The target is a DUF1289 domain-containing protein from Gammaproteobacteria: MKPNATTAMEQLIEEVRFTIPFELPVSDLCSGICNGCSKKLIDFLDIEIGDWEQRLQQGEKPGLGDIEKLAKTSRKIYRVLQKNKLV

The starting antibody Fv, numbered sequentially along each chain: VH: QVQLVQSGSEVKKPGASVKVSCKASGYTSDDNLVSWVRQAPGQGLEWMGWIIPKLDARKYGNNLQGRVTVTTDTSTATAYMEVRSLTSDDTAVYYCARGFGSSVYDVFAVWGQGTLVTVSS VL: DVVMTQSPLSLPVTLGQPASISCRSSQSLVYGNTYLDLNWFQQRPGQSPRRLIYKISNRDSGVPDRFSGSGSGTTFTLKISRVEAEDVGIYYCMQTQLSRDTFGQGTKVEIK

Computed backbone of the complex, before any changes:
Amino acid sequence: MKPNATTAMEQLIEEVRFTIPFELPVSDLCSGICNGCSKKLIDFLDIEIGDWEQRLQQGEKPGLGDIEKLAKTSRKIYRVLQKNKLV
Amino acid sequence: QVQLVQSGSEVKKPGASVKVSCKASGYTSDDNLVSWVRQAPGQGLEWMGWIIPKLDARKYGNNLQGRVTVTTDTSTATAYMEVRSLTSDDTAVYYCARGFGSSVYDVFAVWGQGTLVTVSS
Amino acid sequence: DVVMTQSPLSLPVTLGQPASISCRSSQSLVYGNTYLDLNWFQQRPGQSPRRLIYKISNRDSGVPDRFSGSGSGTTFTLKISRVEAEDVGIYYCMQTQLSRDTFGQGTKVEIK
């Protein structure tokens, strides 16, 4: 059975937490590479998915647009991390 | 060299909205973060939010109660900041700011001239 | 949100004498030997803010060498080695390392 929107968002959040290096030391994240501030972006994404985790826990149902937006932004941040050689 | 030119001062009534523009001249990148800051008369600087156009990512200050929206038009190198449901507490000078080029460490390097928004009945 | 606390909030100074402004963050944003993205701004009366210092201690282009920044952990300092009349204004620290940026309250520098 295909996942409902809540399950799809939970699965996306789980994939983001696995893929994005939230645990990297600040020294690795802000080492003078010129393309975007990796610590700021990682902190941003951590807060965004934490907010969704809380909203899902409170019973809020995400729309398909919410899922698509989070997925798209996460992929774009991942590309910035690649350019900065952090992944 | 980047210069930021903001739209002119505005007088608004409580309950209205205001939209301030911030046009960049010179080289810019949609990777750059554009920030908005305001300053009420006689008060300190208050960070309002930022946008990174390429990422379609936005963040706002916690104290703005969801009344603020920032947007961009990359074809004209212009950022916009809108405050809805204005009260007299929103009377302030509004600034935009950004860095030079694509440097991640170069936020708030360049500031706009400020836009006075006066909210009075 | 990280709270940035400045001290003092009002700083009367004598021309030609040194001045020092402190900024304290509510949490450490430095891990190991790396930096906090901590900035200092000057706002002269009637003007837009101007960045003086970025990354704790780096002076912006055109900023006189009498301005210096230092600090680590949670405590940061802006020093003016010899105050000039043009240094009157309000000085702000600001962290820009996390997703939400935060200013200190400002320190008003006046000539005695």

All structures and binding outcomes described here came from computation, and none was measured.

## Mutant 1

This mutant combined heavy-chain L55A and V104S with light-chain S99L. Against the starting design, the first reference, it was the better predicted binder, and it became the new reference.

In CDR-L3, leucine gave up serine's hydrogen bonds to target D43 but still lay against D43 and F44, whose aromatic ring plausibly suited a greasy neighbor. Heavy-chain A55 kept target L41 and lost K76, while S104 lost the backbone hydrogen bond to target C34. The pose shifted: heavy-chain I52 reached target L41, and heavy-chain K54 and K59 lost their contacts with target K76, F44 and E48. No one substitution could be credited.

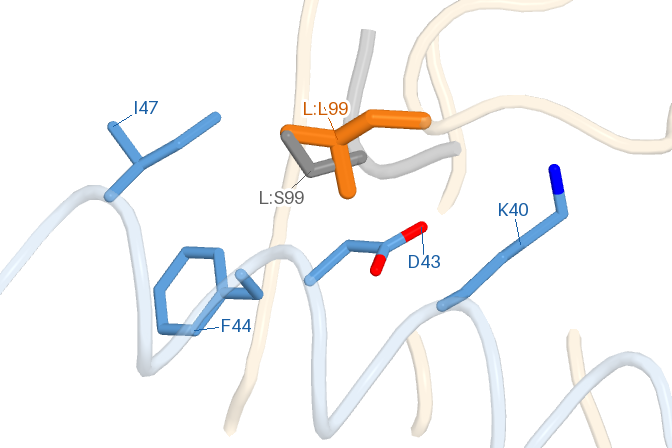
Light-chain S99L beside target K40, D43, F44 and I47, with the old side chain gray, the new one orange and target residues blue. Dashes in these pictures mark polar contacts in a single prediction; the discussion ignores those that don't recur across predictions.

## Mutant 2

With heavy-chain S104R and light-chain Y31I and L98I, the antibody was predicted to bind far less strongly than the reference.

No reliable pose emerged. Heavy-chain S104 had made no steady contact, whereas light-chain Y31 had rested on target V26 and light-chain L98 had hydrogen-bonded through its backbone to target K40. Branching close to that backbone may have disturbed the bond.

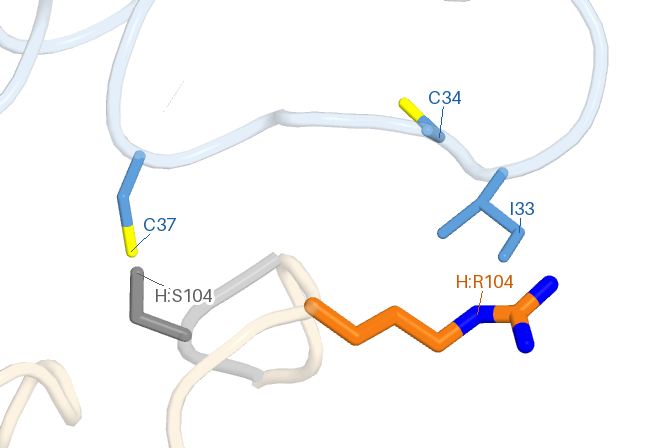
Heavy-chain S104R near target I33, C34 and C37.

## Mutant 3

Heavy-chain D56F with light-chain L98Q was likely a large setback for predicted binding.

Light-chain Q98 preserved the backbone bond to target K40. In CDR-H2, D56 had only grazed target K76, and phenylalanine lay against both K72 and K76. Despite that added contact, removing a negative charge beside two lysines may have been costly.

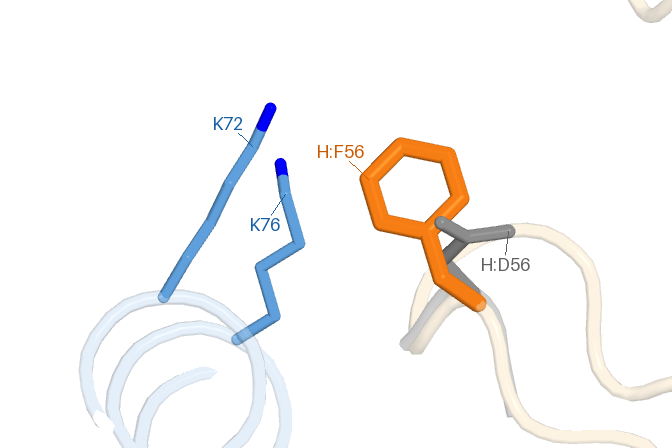
Heavy-chain D56F beside target K72 and K76.

## Mutant 4

For heavy-chain W50E with light-chain L99E, the modelled interface was much poorer than the reference's.

The mutant could not be placed with confidence. Heavy-chain W50 had covered target K40, and light-chain L99 had met target D43 and F44. Glutamates removed both hydrophobic surfaces, and the one at 99 may also have been repelled by D43.

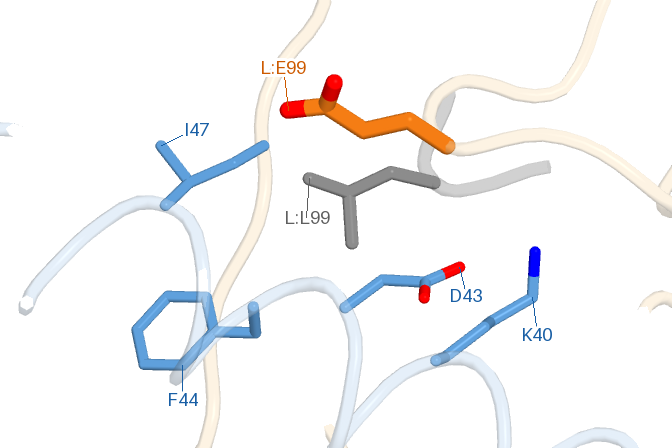
Light-chain L99E overlaid on the reference pose, with target K40, D43, F44 and I47.

## Mutant 5

Heavy-chain L33I and Y105M, together with light-chain Y31F, seemed to diminish predicted affinity.

Heavy-chain I33 touched target K40 as leucine had. In CDR-H3, where Y105 had rested on target C34, methionine stretched along target I33 through G36 and gained a backbone hydrogen bond to target I33. Light-chain F31 lost target V26. These contacts did not clearly explain the decline.

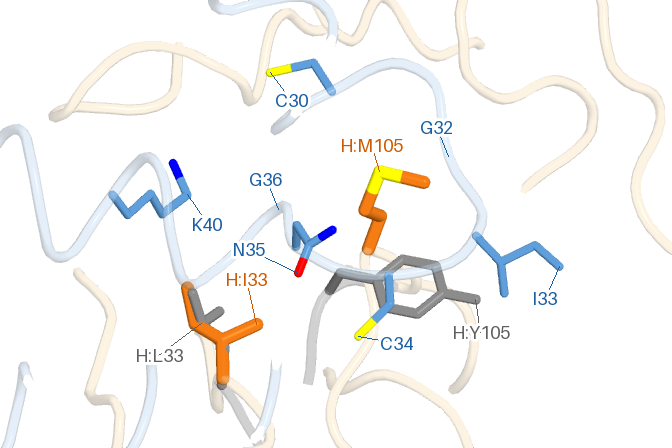
Heavy-chain Y105M and L33I with target I33, C34, N35, G36 and K40.

## Mutant 6

On the prediction for heavy-chain I52M and Y105D, binding would be weaker.

Heavy-chain M52 held target L41 but traded C37 for V80, and D105 moved from target C34 to N35. Light-chain K55 gained a hydrogen bond to the target C34 backbone. The lost side-chain contacts with both cysteines may have outweighed these gains.

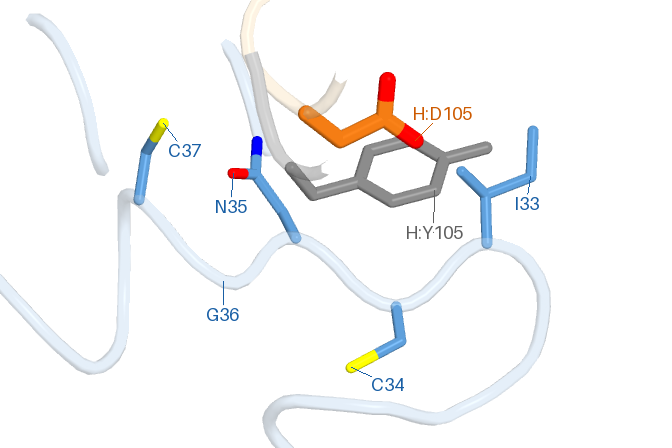
Heavy-chain Y105D beside target I33 through C37.

## Mutant 7

This mutant carried heavy-chain A55L and S104P and light-chain Y35P. Of the two designs, the reference was by far the better predicted binder.

The pose became uncertain. Only heavy-chain A55 had made a steady contact, with target L41, and leucine there had been compatible with the starting pose. The two prolines, which restrict the backbone, may therefore have distorted CDR-H3 and CDR-L1.

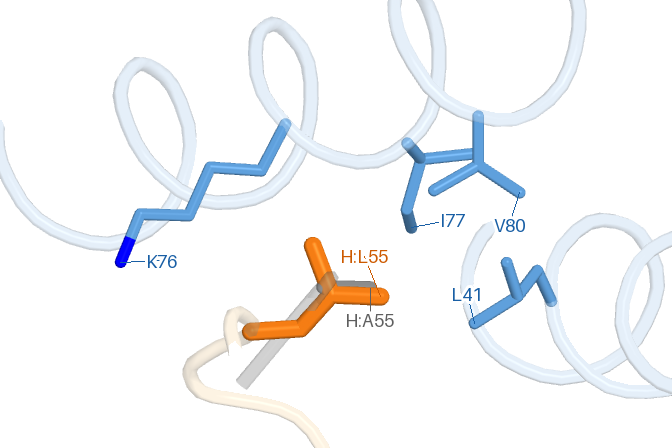
Heavy-chain A55L near target L41, K76, I77 and V80.

## Mutant 8

With heavy-chain Y105G and light-chain Y31N and Y35N, the antibody was expected to bind about as strongly as the reference, which was retained.

Heavy-chain G105 lost target C34 and light-chain N31 lost target V26. Light-chain N35 brushed target C30 and G32, where tyrosine had made no steady contact. Apparently none of these three rings was essential.

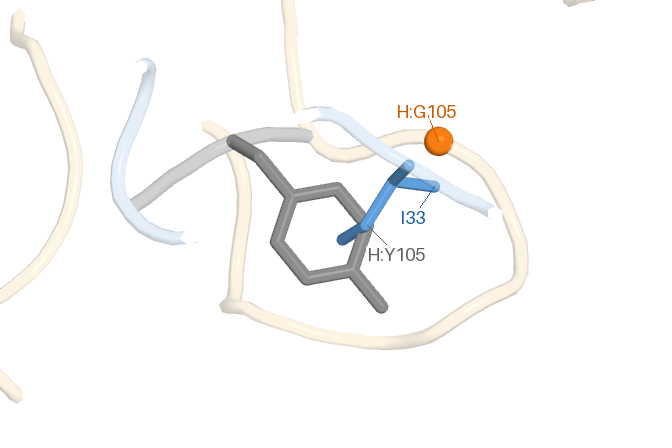
Heavy-chain Y105G near target I33, with the old binder overlaid on the new pose.

## Mutant 9

Heavy-chain D56L and S104T with light-chain Q97N amounted to a large predicted setback.

Heavy-chain L56 leaned on target K72 and K76, and the formerly free position 104 just reached target I33. The shorter light-chain N97 kept its backbone bond to target K39 but no longer nestled against it. As in mutant 3, losing heavy-chain D56 accompanied a steep decline, suggesting that these lysines preferred an acid nearby.

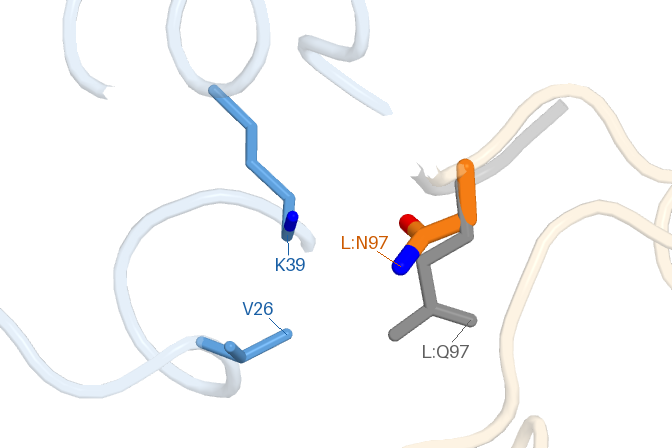
Light-chain Q97N with target V26 and K39.

## Mutant 10

For heavy-chain W50N and A57P with light-chain Y31N, the computed interface was far worse than the reference's.

No dependable pose was found. The original residues had contacted target K40, F44 and V26, respectively. Since light-chain Y31N had been tolerated in mutant 8, suspicion fell on CDR-H2, through either the missing tryptophan or the rigid proline.

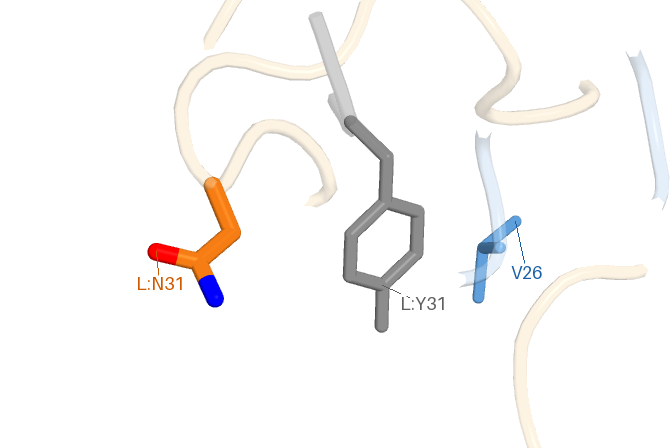
Light-chain Y31N overlaid on the reference pose, near target V26.

## Mutant 11

Heavy-chain Y105W with light-chain D37S and T96R seemed to diminish predicted affinity sharply.

The mutant had no trustworthy placement. Heavy-chain Y105 had touched target C34, light-chain D37 had skimmed target G36, and the light-chain T96 backbone had bonded to target K40. Adding an arginine and removing an acid near that lysine may have caused repulsion, though the bulky tryptophan could also have interfered.

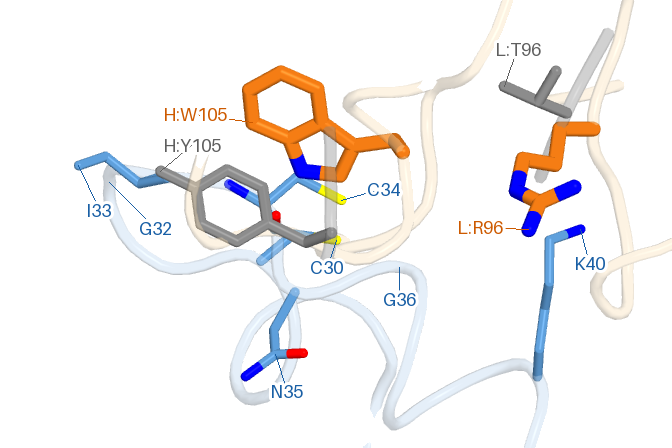
Heavy-chain Y105W and light-chain T96R overlaid on the reference pose, with target C34, G36 and K40.

## Mutant 12

According to the prediction, heavy-chain D30E and Y105Q with light-chain L98I would make binding much weaker.

Heavy-chain E30 lost the salt bridge to target K83, and Q105 left target C34 for a faint contact with G36. Light-chain I98 lost the backbone bond to target K40, and its neighbor L99 let go of target D43. Together with mutant 2, this suggested that isoleucine fitted CDR-L3 poorly.

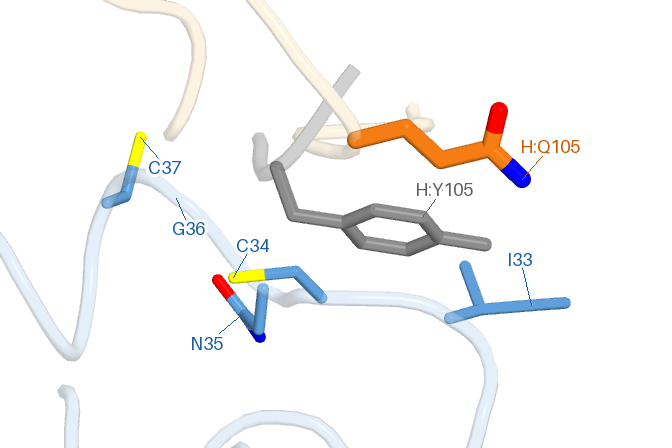
Heavy-chain Y105Q beside target I33 through C37.

## Mutant 13

Here the substitutions were heavy-chain Y105D and light-chain Y31D and K55S. Of mutant and reference, the better predicted binder was the reference.

Heavy-chain D105 kept target C34, added N35 and G36, and hydrogen-bonded to the backbone of target N35, G36 and C37. Light-chain D31 lost target V26, and light-chain S55 lost light contacts with target G32 and C34. The new bonds may not have repaid the cost of burying a charge.

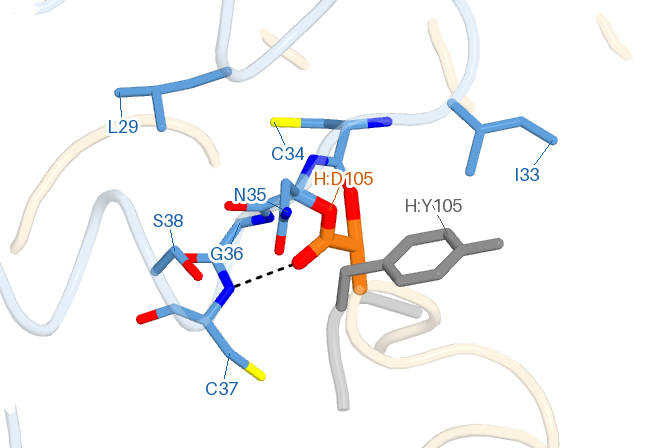
Heavy-chain Y105D beside target C34, N35, G36 and C37.

## Mutant 14

With heavy-chain Y105F and light-chain Y31D, predicted binding was about as strong as that of the reference, which stayed in place.

Heavy-chain F105 rested on target C34 as tyrosine had, so the hydroxyl appeared dispensable. Light-chain D31 kept only a trace of the contact with target V26. Its tolerance here pointed to the other two substitutions for the decline in mutant 13.

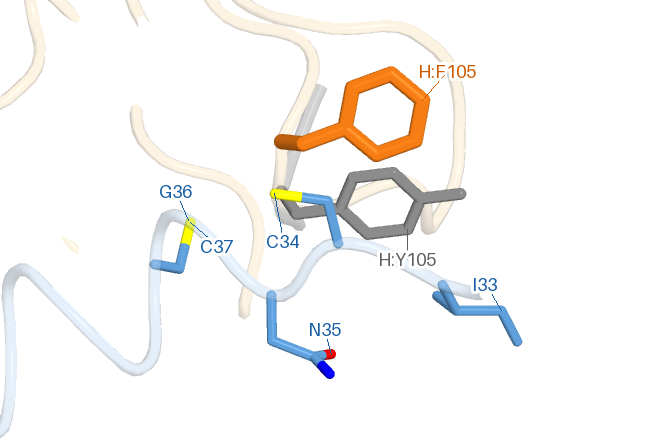
Heavy-chain Y105F beside target I33 through C37.

## Mutant 15

Heavy-chain A57V with V107Y was likely an improvement in predicted binding, and this mutant became the reference.

Heavy-chain A57 had touched only target F44, but valine also reached L41 and I77, a hydrophobic patch suited to its extra methyl groups. In CDR-H3, V107 had made no steady contact, whereas tyrosine lay against target G36 and K40 and hydrogen-bonded to the backbone of G36 and C37. Either substitution, or both, could have supplied the gain.

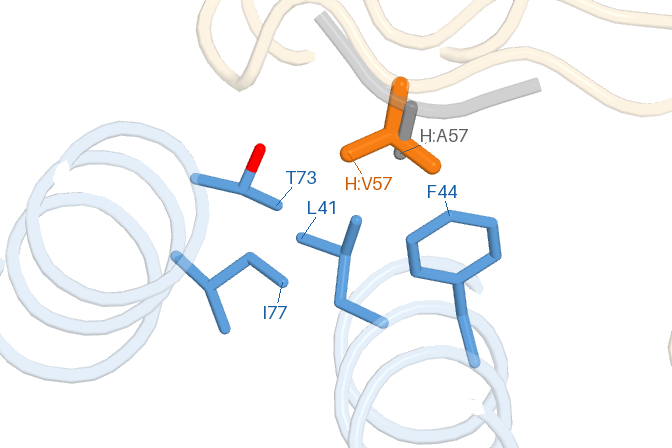
Heavy-chain A57V with target L41, F44, T73 and I77.

## Mutant 16

For heavy-chain K54A with light-chain L36M and D37Y, the modelled interface was about equal to the reference's, and the substitutions were not kept.

Heavy-chain K54 had leaned on target V80, while alanine only skimmed K76 and V80. Light-chain position 36 stayed out of contact, Y37 newly met target K39, and light-chain T34 gained target V26. Losses and gains may have cancelled.

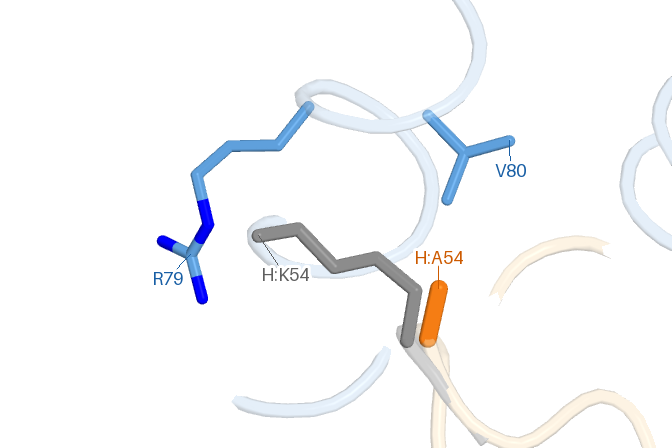
Heavy-chain K54A near target R79 and V80.

## Mutant 17

Heavy-chain S104Q with light-chain T34S seemed to leave predicted affinity intact, and the reference stood.

Where heavy-chain S104 had brushed target C34, glutamine lay along C34 and N35 and made a backbone hydrogen bond with C34. Light-chain S34, lacking threonine's methyl group, lost target S27, which may have offset that gain.

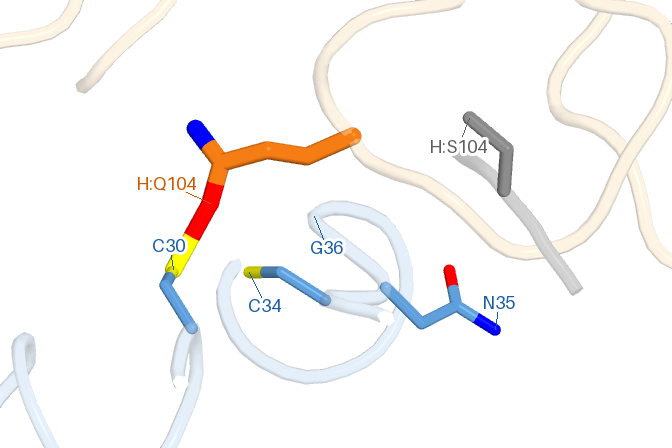
Heavy-chain S104Q near target C34 and N35, with the old binder overlaid on the new pose.

## Mutant 18

On this prediction, heavy-chain D31E and Y105Q with light-chain L99S would make binding weaker.

Heavy-chain E31 preserved the contact and salt bridge with target K83. Heavy-chain Q105 touched target C34 and N35 but lost the backbone bond to C34. Light-chain L99 had spanned target K40, D43, F44 and I47, whereas serine only grazed K40 and I47, probably leaving that surface poorly covered.

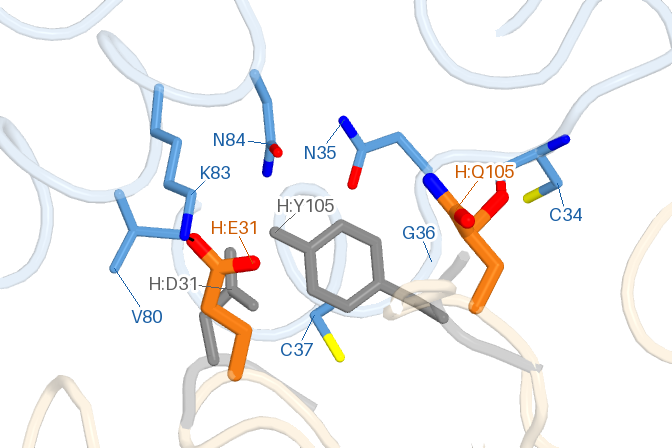
Heavy-chain Y105Q and D31E with target C34, N35 and K83.

## What the target wants

The best design was mutant 15, carrying heavy-chain L55A, A57V, V104S and V107Y and light-chain S99L. It was predicted to bind far better than the starting design, with a moderately confident interface.

Its sequence: VH: QVQLVQSGSEVKKPGASVKVSCKASGYTSDDNLVSWVRQAPGQGLEWMGWIIPKADVRKYGNNLQGRVTVTTDTSTATAYMEVRSLTSDDTAVYYCARGFGSSSYDYFAVWGQGTLVTVSS VL: DVVMTQSPLSLPVTLGQPASISCRSSQSLVYGNTYLDLNWFQQRPGQSPRRLIYKISNRDSGVPDRFSGSGSGTTFTLKISRVEAEDVGIYYCMQTQLLRDTFGQGTKVEIK

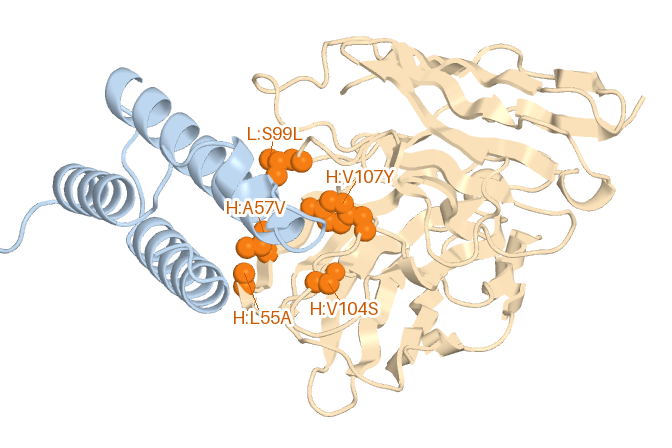
The whole final complex, with the target pale blue, the binder pale orange and side chains that differ from the start as orange spheres.

The predictions favored enclosing target K40. Heavy-chain L33, W50 and Y107 lay against it, light-chain D101 supplied a salt bridge, and the backbones of light-chain T96 and L98 hydrogen-bonded to it, while light-chain Q97 held target K39. Heavy-chain Y107 also bonded to the backbone of target G36 and C37.

They also favored hydrophobic side chains over target L41, F44, I47 and I77, provided by heavy-chain I52, A55 and V57 and light-chain L99, and acids facing target K76 and K83, provided by heavy-chain D56 and D31. Light-chain Y31 and heavy-chain Y105 were more forgiving, although only glycine and phenylalanine replaced the latter without a predicted loss.

Because substitutions always came in groups, the warnings remained inferences. The predictions disfavored replacing heavy-chain W50 with a polar residue or D56 with a hydrophobic one, making light-chain L99 polar, altering light-chain 96 through 98, and introducing prolines or arginines into the binding loops.